The target is the biofilm development protein YmgB/AriR from Enterobacterales: MDKISITSKILNIYNKEQHPTEIEIISLISALGNIKNDAAVEIILKTYEQSNKTSGIRIATITALSHCCD

The starting binder is an antibody Fv: VH: QVQLEQSGAEVKKPGSSVKVSCKASGPGSGGSLISWVRQAPGQGLEWMGRIVPLIGYTNYAQKFQGRVTFTADKSTATSYMELRSLKSEDTAVYYCARYDFSFLSGLKQVWGLGTTVTVSS VL: DIVMTQSPLSLPVIPGEPASISCRSSQSLVSSDGVNFLDWYLQKPGQSPQLLIYLASNRASGVPDRFSGSGSGTDFTLTISRVEAEDVGVYYCLQTLNNPTRTFGGGTKLEIK

Folding the sequences together gives this model.
């Protein structure tokens, strides 16, 4: 993964792909959890709020929050 | 857009405590990261810390470690900042701020109007 | 703690002209991922602060494109390509490196001549 401006790359993917797949969303959330900045945390929190309660996305957001906020 | 309503101004004596509330209302008022920032009269901004209410995670600036506590009540969308053992140099306007993110519009912050705390003997 | 030094302290500008504000940190703000942990804020007279730029170069939602951020490591710049009257206020940088204490710069007052 290109390490330069990873947050910008993630935001660019969201902007280009209006309907990303569940797997793509999960991968992006995992990457955001490793960045550990407030912008990444907020994106994870918003994804959590909008996710289906039983979805893999919901689980991924909770996992990412535990990593970024330890 | 979400709005942040802070509790009213307070006058406190040295050695006492203050608890400032920050209530989120409006669209998108769910659990977001909350930051606390203060500004002494005629001075710049000072970061106090943040809380992630969903998981109860807090970060405090080292200067305030042991004197400040952030809490949140997710059911009322209200965050609290309690500062203990007040000193005259704690006289300031205390702000809460939260992020608001949308995949269409991006990231922004919303700030409360501030709560003036005056510490005097 | 990371010390943030802003310059100039005061910046008088003629409307329509560019403005540049500098922020320097005592430690590098770039992570191993290449992310620069620096934000820019504006506090207009009598108002609460507002976020302009996050992570060195990303404009917050609703911020006009005349605002841009640049720099890496220890040296950062906020540029306003054409200053407007509504841009007056105090500009602050904030380092957000994952460290126990985040710190604002001392502020730069932008005012119209």
């Amino acid at each position: 993964m290109d390490k330069i401006s990873i947050t910008s790359k993630i935001l660019n993917i969201y902007n280009k792909e209006q309907h990303p797949t569940e797997i793509e969303i999960i991968s992006l959330i995992s990457a955001l959890g490793n960045i550990k900045n407030d912008a990444a945390v907020e994106i994870i929190l918003k994804t959590y709020e909008q996710s289906n309660k039983t979805s893999g996305i919901r689980i991924a957001t909770i996992t990412a929050l535990s990593h970024c906020c330890d | 857009q979400v709005q942040l309503e802070q509790s009213g101004a307070e006058v406190k004596k040295p050695g006492s405590s203050v608890k400032v509330s920050c209530k989120a209302s409006g669209p998108g008022s769910g659990g977001s990261l909350i930051s606390w920032v203060r500004q002494a009269p005629g001075q710049g901004l000072e970061w106090m810390g943040r809380i992630v209410p969903l998981i109860g995670y807090t970060n405090y600036a080292q200067k305030f470690q042991g004197r400040v506590t952030f809490t949140a009540d997710k059911s009322t969308a209200t965050s609290y900042m309690e500062l203990r053992s007040l000193k005259s140099e704690d006289t300031a306007v205390y702000y809460c701020a939260r992020y608001d993110f949308s995949f269409l519009s991006g990231l922004k912050q919303v700030w409360g109007l501030g709560t003036t705390v005056t510490v005097s003997s | 703690d990371i010390v943030m030094t802003q310059s100039p302290l005061s910046l008088p500008v003629i409307p329509g002209e560019p403005a540049s504000i500098s922020c320097r940190s005592s430690q590098s703000l770039v992570s191993s991922d290449g992310v620069n942990f620096l934000d820019w804020y504006l506090q207009k007279p009598g108002q609460s602060p507002q976020l302009l730029i996050y992570l060195a170069s990303n404009r917050a939602s609703g911020v006009p494109d005349r605002f841009s951020g640049s720099g890496s490591g220890t040296d950062f710049t906020l540029t306003i390509s054409r200053v407007e009257a509504e841009d007056v206020g105090v500009y602050y940088c904030l380092q957000t490196l994952n460290n126990p204490t985040r710190t604002f710069g001392g502020g730069t007052k932008l005012e119209i001549k």

The site is largely helical. Acidic Asp38 and Glu42 lie among hydrophobic residues such as Ala39, Val41, Ile43 and Leu45. At the outset, VH Arg50 and VL Arg102 form salt bridges with Asp38, and VH Ser32 hydrogen-bonds to Glu42. CDR-H2 reaches toward Leu65 and Cys69, CDR-H3 toward Leu11 and Tyr14, and the VL domain toward Thr7 and Asn37.

Binder residues are labelled VH or VL and numbered sequentially along each chain; unlabelled residues belong to the target. Each variant is built on and compared with the reference, the best design up to that point. All structures and binding outcomes here are computational predictions, not measurements.

The first variant combines VH G31S with VL V35Y and ranks higher than the starting design. VL Val35 only grazes the target, whereas the longer tyrosine packs against Lys3 and Ile35 and hydrogen-bonds to the Lys3 backbone. VH Ser31, like the glycine before it, makes only faint contact. The tyrosine is the likelier contributor, although the pair is not separated. This variant becomes the reference.

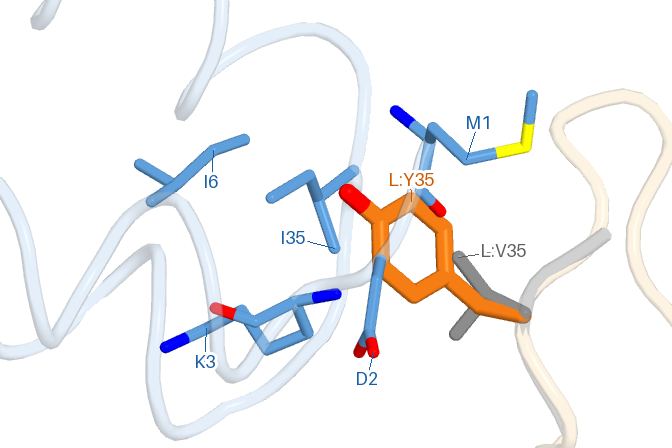
VL V35Y near Lys3, Ile6 and Ile35, with the old binder overlaid on the new pose, the old side chain gray, the new one orange and target residues blue. These views use one predicted model apiece and draw its polar contacts as dashes; the text counts only contacts that most of the models share.

With VH V52F, Y99R, F103L and L104G together, predicted binding is much weaker. No reliable pose emerges. The substitutions disturb packing on Leu45, Asp38, Glu42 and Tyr14 all at once, so the loss cannot be assigned to any one of them.

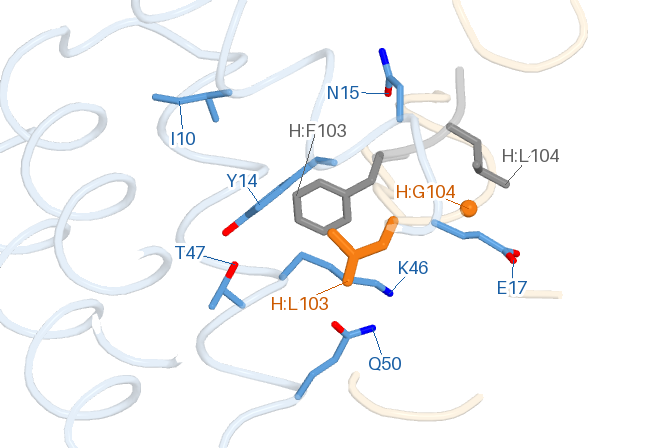
VH F103L and L104G near Tyr14, Asn15, Glu17 and Lys46.

VH L104Y leaves the ranking about the same. The leucine brushes Asn15, and the tyrosine instead packs on Glu17, while VL Phe37 loses contact with Lys36. A new contact at the rim evidently need not bring a net gain.

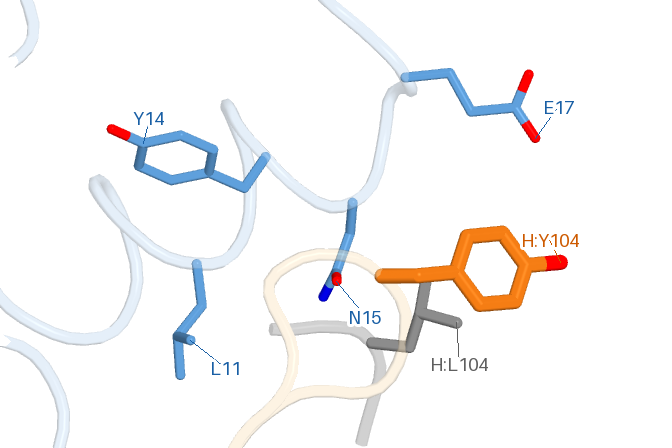
VH L104Y near Tyr14, Asn15 and Glu17.

The predicted effect of VH F101D is roughly neutral. The ring's packing on Ile43 and Lys46 gives way to a backbone hydrogen bond with Lys46. Other CDR-H3 contacts loosen, but VH Ser31 gains a hydrogen bond to Glu49, so the losses and gains may cancel.

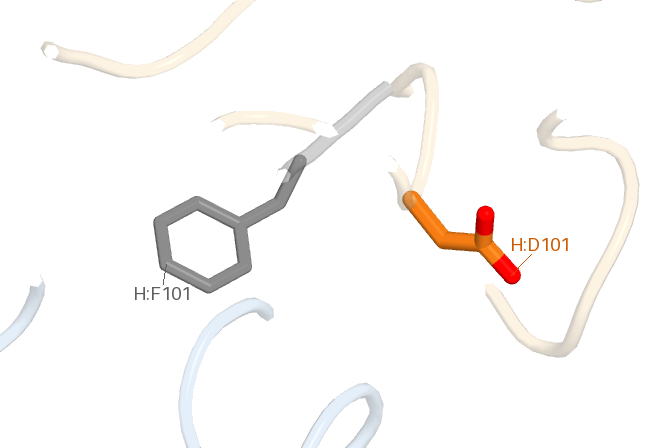
VH F101D, with the old binder overlaid on the new pose and no target residue close enough to show.

VH L107R ranks lower. The leucine rests on Ala39 and Glu42, and with arginine the complex cannot be placed with confidence. Although the nearby acids might seem to invite a positive charge, this spot probably suits a compact nonpolar side chain better.

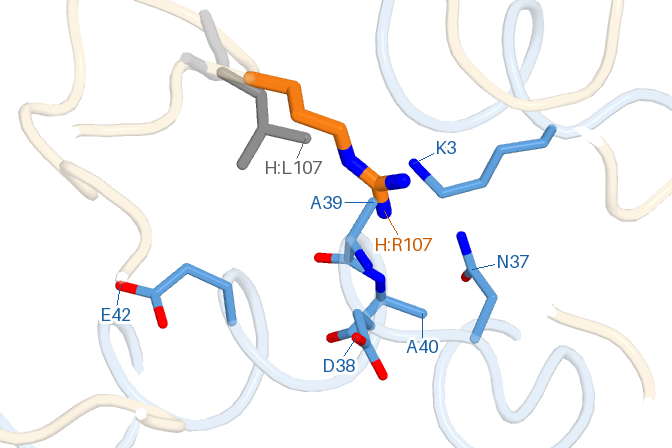
VH L107R, overlaid on the earlier design's pose, near Asp38, Ala39 and Glu42.

With VH V52I, predicted binding is essentially unchanged. The larger side chain keeps the Leu45 contact and adds one with Val41, and hydrogen bonds appear elsewhere to Thr7 and the Cys69 backbone. These additions bring no clear advantage, so valine stays.

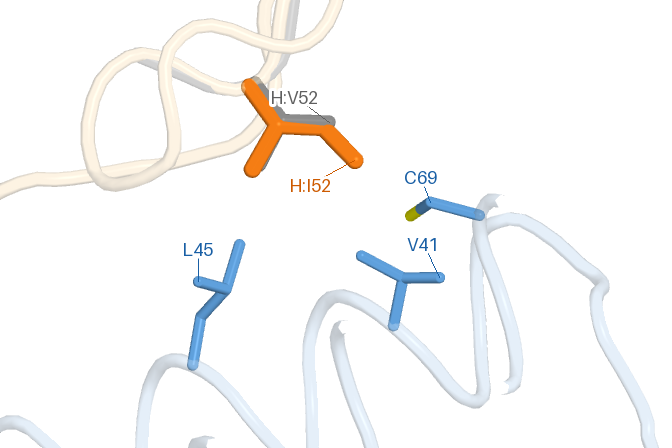
VH V52I near Val41, Leu45 and Cys69.

For the substitution VH S32G, the predicted effect is negative. Serine hydrogen-bonds to Glu42, whereas glycine only skims Glu42 and Leu45. Removing a hydroxyl partner from the carboxylate is the likely cost.

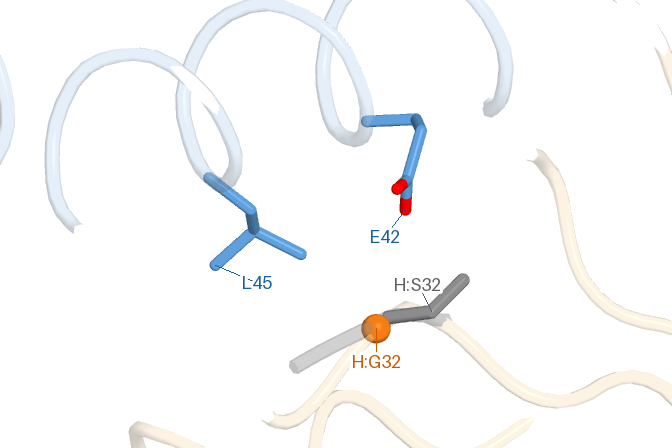
VH S32G near Glu42 and Leu45.

Next door, VH L33Q makes predicted binding stronger. Leucine packs on Asp38 and Val41 and bonds to Glu42 through its backbone. Glutamine keeps that bond and the Val41 contact, and its amide adds hydrogen bonds to Glu42 and the Asp38 backbone. A side chain with a nonpolar stem and a polar tip appears well matched to this mixed surface. The variant becomes the reference.

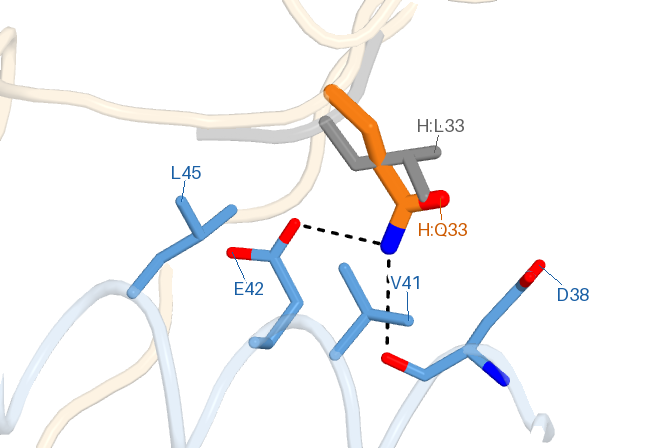
VH L33Q near Asp38, Val41, Glu42 and Leu45.

The pair VH Y99R and F103Y ranks far lower. In the reference, VH Tyr99 hydrogen-bonds to Asp38 and packs on Glu42, while VH Phe103 lies against Leu11, Tyr14, Ile43, Lys46 and Gln50. The variant has no dependable pose. Both variants containing Y99R fare badly, which casts suspicion on the arginine, but both also alter VH Phe103.

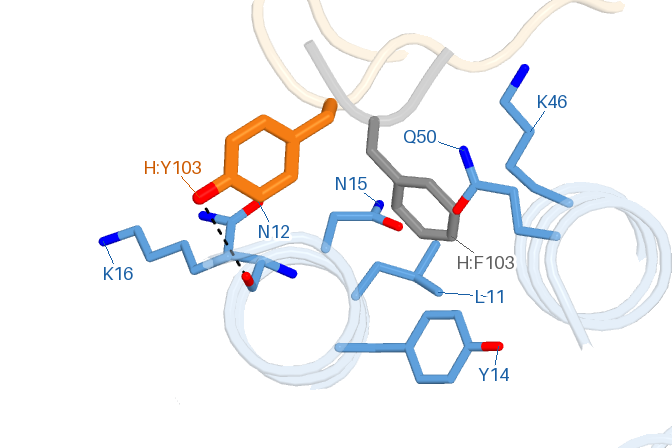
VH F103Y near Leu11, Tyr14, Lys46 and Gln50.

Combining VH Y57V with VL Y35W has little predicted effect. Valine maintains the tyrosine's packing on Cys69, and tryptophan retains Ile35 while reaching Ile6. With the main contacts preserved, both positions appear tolerant of these exchanges.

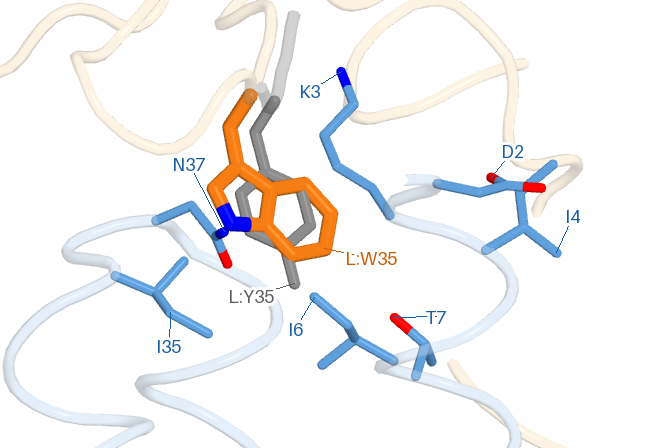
VL Y35W near Lys3, Ile6 and Ile35.

A variant carrying VH S32P and VL Y35I ranks about level with the reference. Proline gives up the serine's hydrogen bond to Glu42, and the backbone bond from VH Gln33 goes too. Isoleucine, however, packs on Lys3 and Ile35, and VH Ser31 bonds to Glu49, which may compensate.

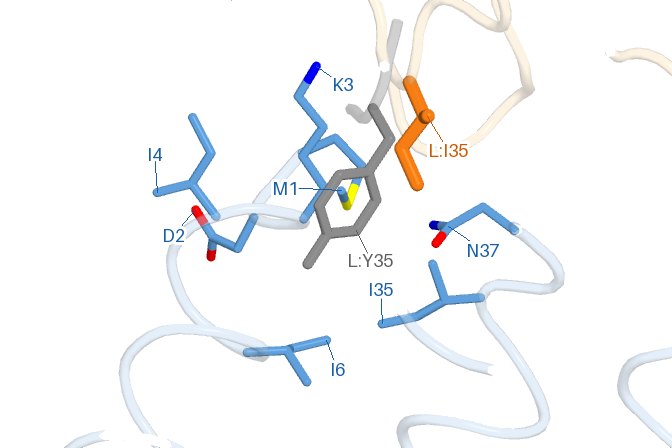
VL Y35I near Lys3, Ile6 and Ile35.

VL P100N also leaves predicted binding about where it was. Neither residue touches the target steadily. Neighbouring VL Asn99 gains hydrogen bonds to the backbones of Cys68 and Cys69, but without a clear benefit, and the reference is kept.

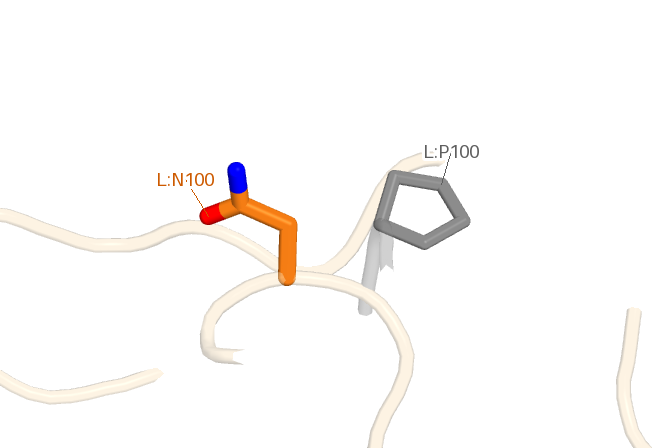
VL P100N, with no target residue close enough to show.

When VH S32G accompanies VL Y35I, predicted binding is weaker. Isoleucine again packs on Lys3 and Ile35, and glycine again forfeits the hydrogen bond to Glu42. The result agrees with S32G alone, pointing to the missing serine as the probable cause.

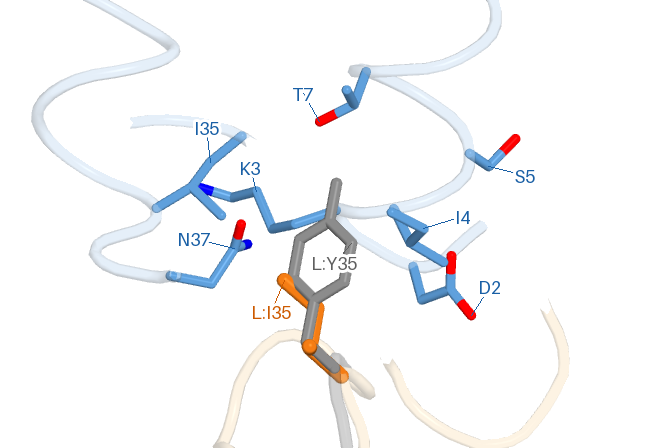
VL Y35I near Lys3, Ile35 and Asn37.

The predicted effect of VH I55L is positive. Isoleucine contacts Leu65 and Cys69, whereas leucine keeps only Leu65. Around it, VH Val52 now packs on Leu45 and Cys69 and VH Tyr57 on Ser66, though a few contacts elsewhere lapse. The different branching may let CDR-H2 settle better as a whole. This variant becomes the reference.

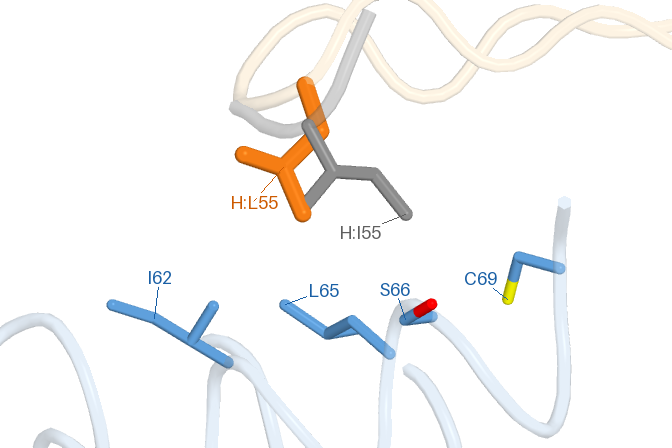
VH I55L near Ile62, Leu65, Ser66 and Cys69.

On its own, VH S32P ranks lower. Proline makes only slight contact with Leu45, and Glu42 loses its hydrogen bonds to both the serine and the VH Gln33 backbone. Unlike in the earlier proline variant, no new bond to Glu49 appears, which may help explain the difference.

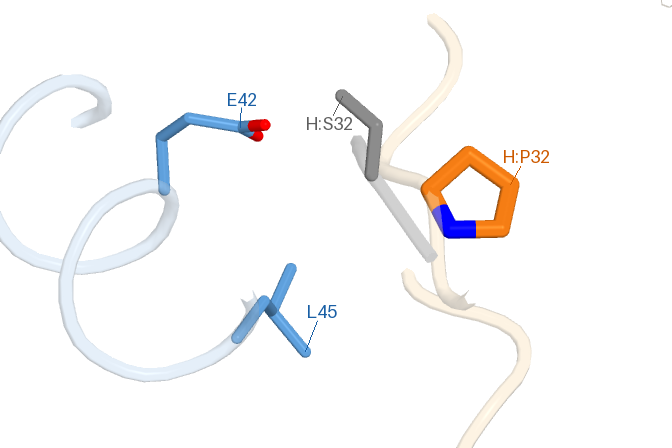
VH S32P near Glu42 and Leu45.

With VH V52W and F101V, predicted binding is much weaker. Tryptophan trades Leu45 for Val41 and Leu65 while keeping Cys69, and valine gains Leu11 but loses Ile43 and Lys46. VH Gln33 also loses its bond to the Asp38 backbone. Since VH position 101 tolerated aspartate earlier, the bulky tryptophan is the stronger suspect, though it is not tested alone.

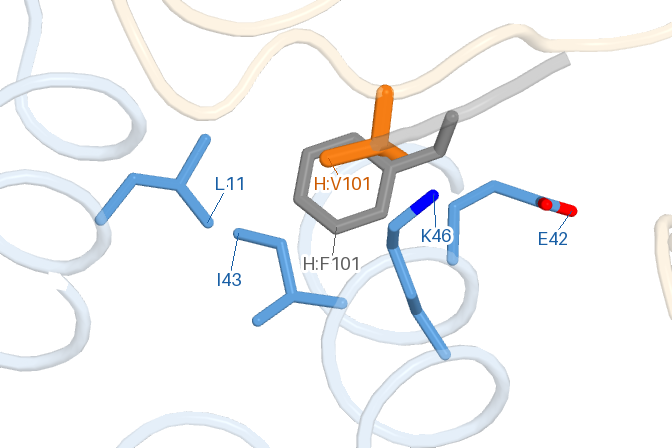
VH F101V near Leu11, Glu42, Ile43 and Lys46.

A variant with VH L55I and Y57G plus VL S57R and P100N ranks higher. The restored isoleucine still packs on Leu65, while glycine gives up the tyrosine's packing on Leu65, Ser66, Cys69 and Asp70. VL Arg57 makes no steady contact, and VL Asn100 just grazes Asp70. The gains lie elsewhere: VH Arg50 forms a salt bridge with Asp38 and bonds to the Cys68 backbone, and VL Asp39 no longer sits close to the like charge of Asp38. Removing the ring may permit this adjustment, but no single substitution can be credited. All four pass into the new reference.

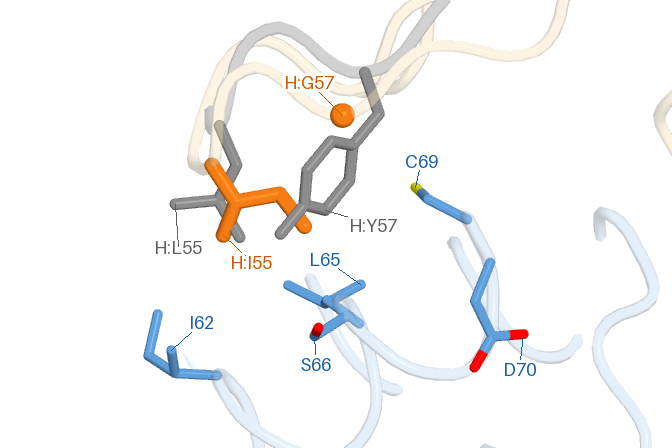
VH Y57G and L55I near Leu65, Ser66, Cys69 and Asp70.

For VH S102D, the predicted effect is negative. Neither serine nor aspartate contacts the target steadily, and VH Val52 even regains its packing on Leu45. The contacts do not explain this result, and the reference stands.

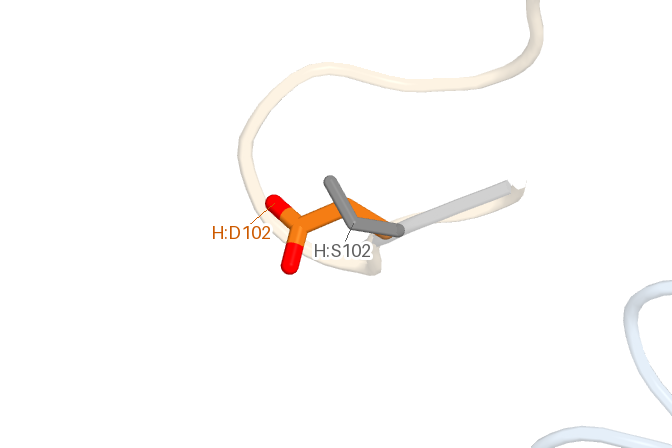
VH S102D, with no target residue close enough to show.

The best design therefore carries VH G31S, L33Q and Y57G with VL V35Y, S57R and P100N. It ranks far higher than the starting design, and its predicted interface is moderately confident.

Its sequence is: VH: QVQLEQSGAEVKKPGSSVKVSCKASGPGSGSSQISWVRQAPGQGLEWMGRIVPLIGGTNYAQKFQGRVTFTADKSTATSYMELRSLKSEDTAVYYCARYDFSFLSGLKQVWGLGTTVTVSS VL: DIVMTQSPLSLPVIPGEPASISCRSSQSLVSSDGYNFLDWYLQKPGQSPQLLIYLARNRASGVPDRFSGSGSGTDFTLTISRVEAEDVGVYYCLQTLNNNTRTFGGGTKLEIK

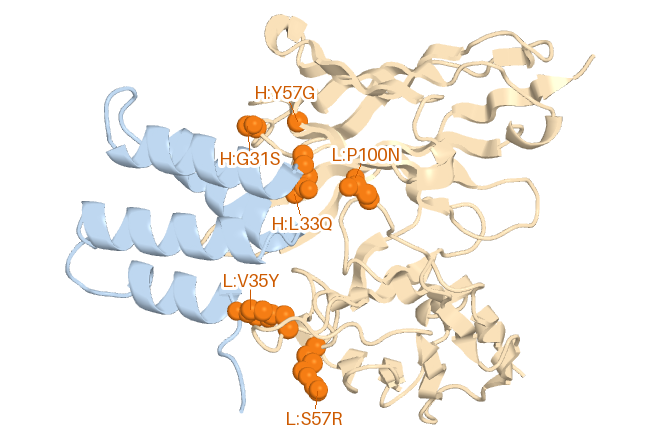
The final complex, with the target pale blue, the binder pale orange and side chains that differ from the start shown as orange spheres.

The predictions favor a binder that surrounds Asp38 and Glu42 with well-placed polar partners. VH Arg50 and VL Arg102 supply salt bridges to Asp38, the VH Tyr99 hydroxyl bonds to it, and VH Ser32 and Gln33 donate hydrogen bonds to Glu42. Single substitutions give the clearest support to the serine and glutamine.

Around this centre, the favored design uses nonpolar side chains of fitting size: VH Leu107 on Ala39, valine or isoleucine at VH 52, VH Leu54 on Leu45 and Tyr48, and leucine or isoleucine at VH 55 on Leu65. VH Phe103 covers Tyr14, and a sizeable hydrophobic residue at VL 35 covers Ile35. VH 101 and 104 show some tolerance, and VH 57 needs no ring.

The predictions argue against glycine or proline at VH 32, aspartate at VH 102 and arginine at VH 107. Arginine at VH 99 and large aromatics at VH 52 are also suspect, although they appear only in combinations. At this acidic site, the placement of a side chain seems to matter more than simply adding positive charge.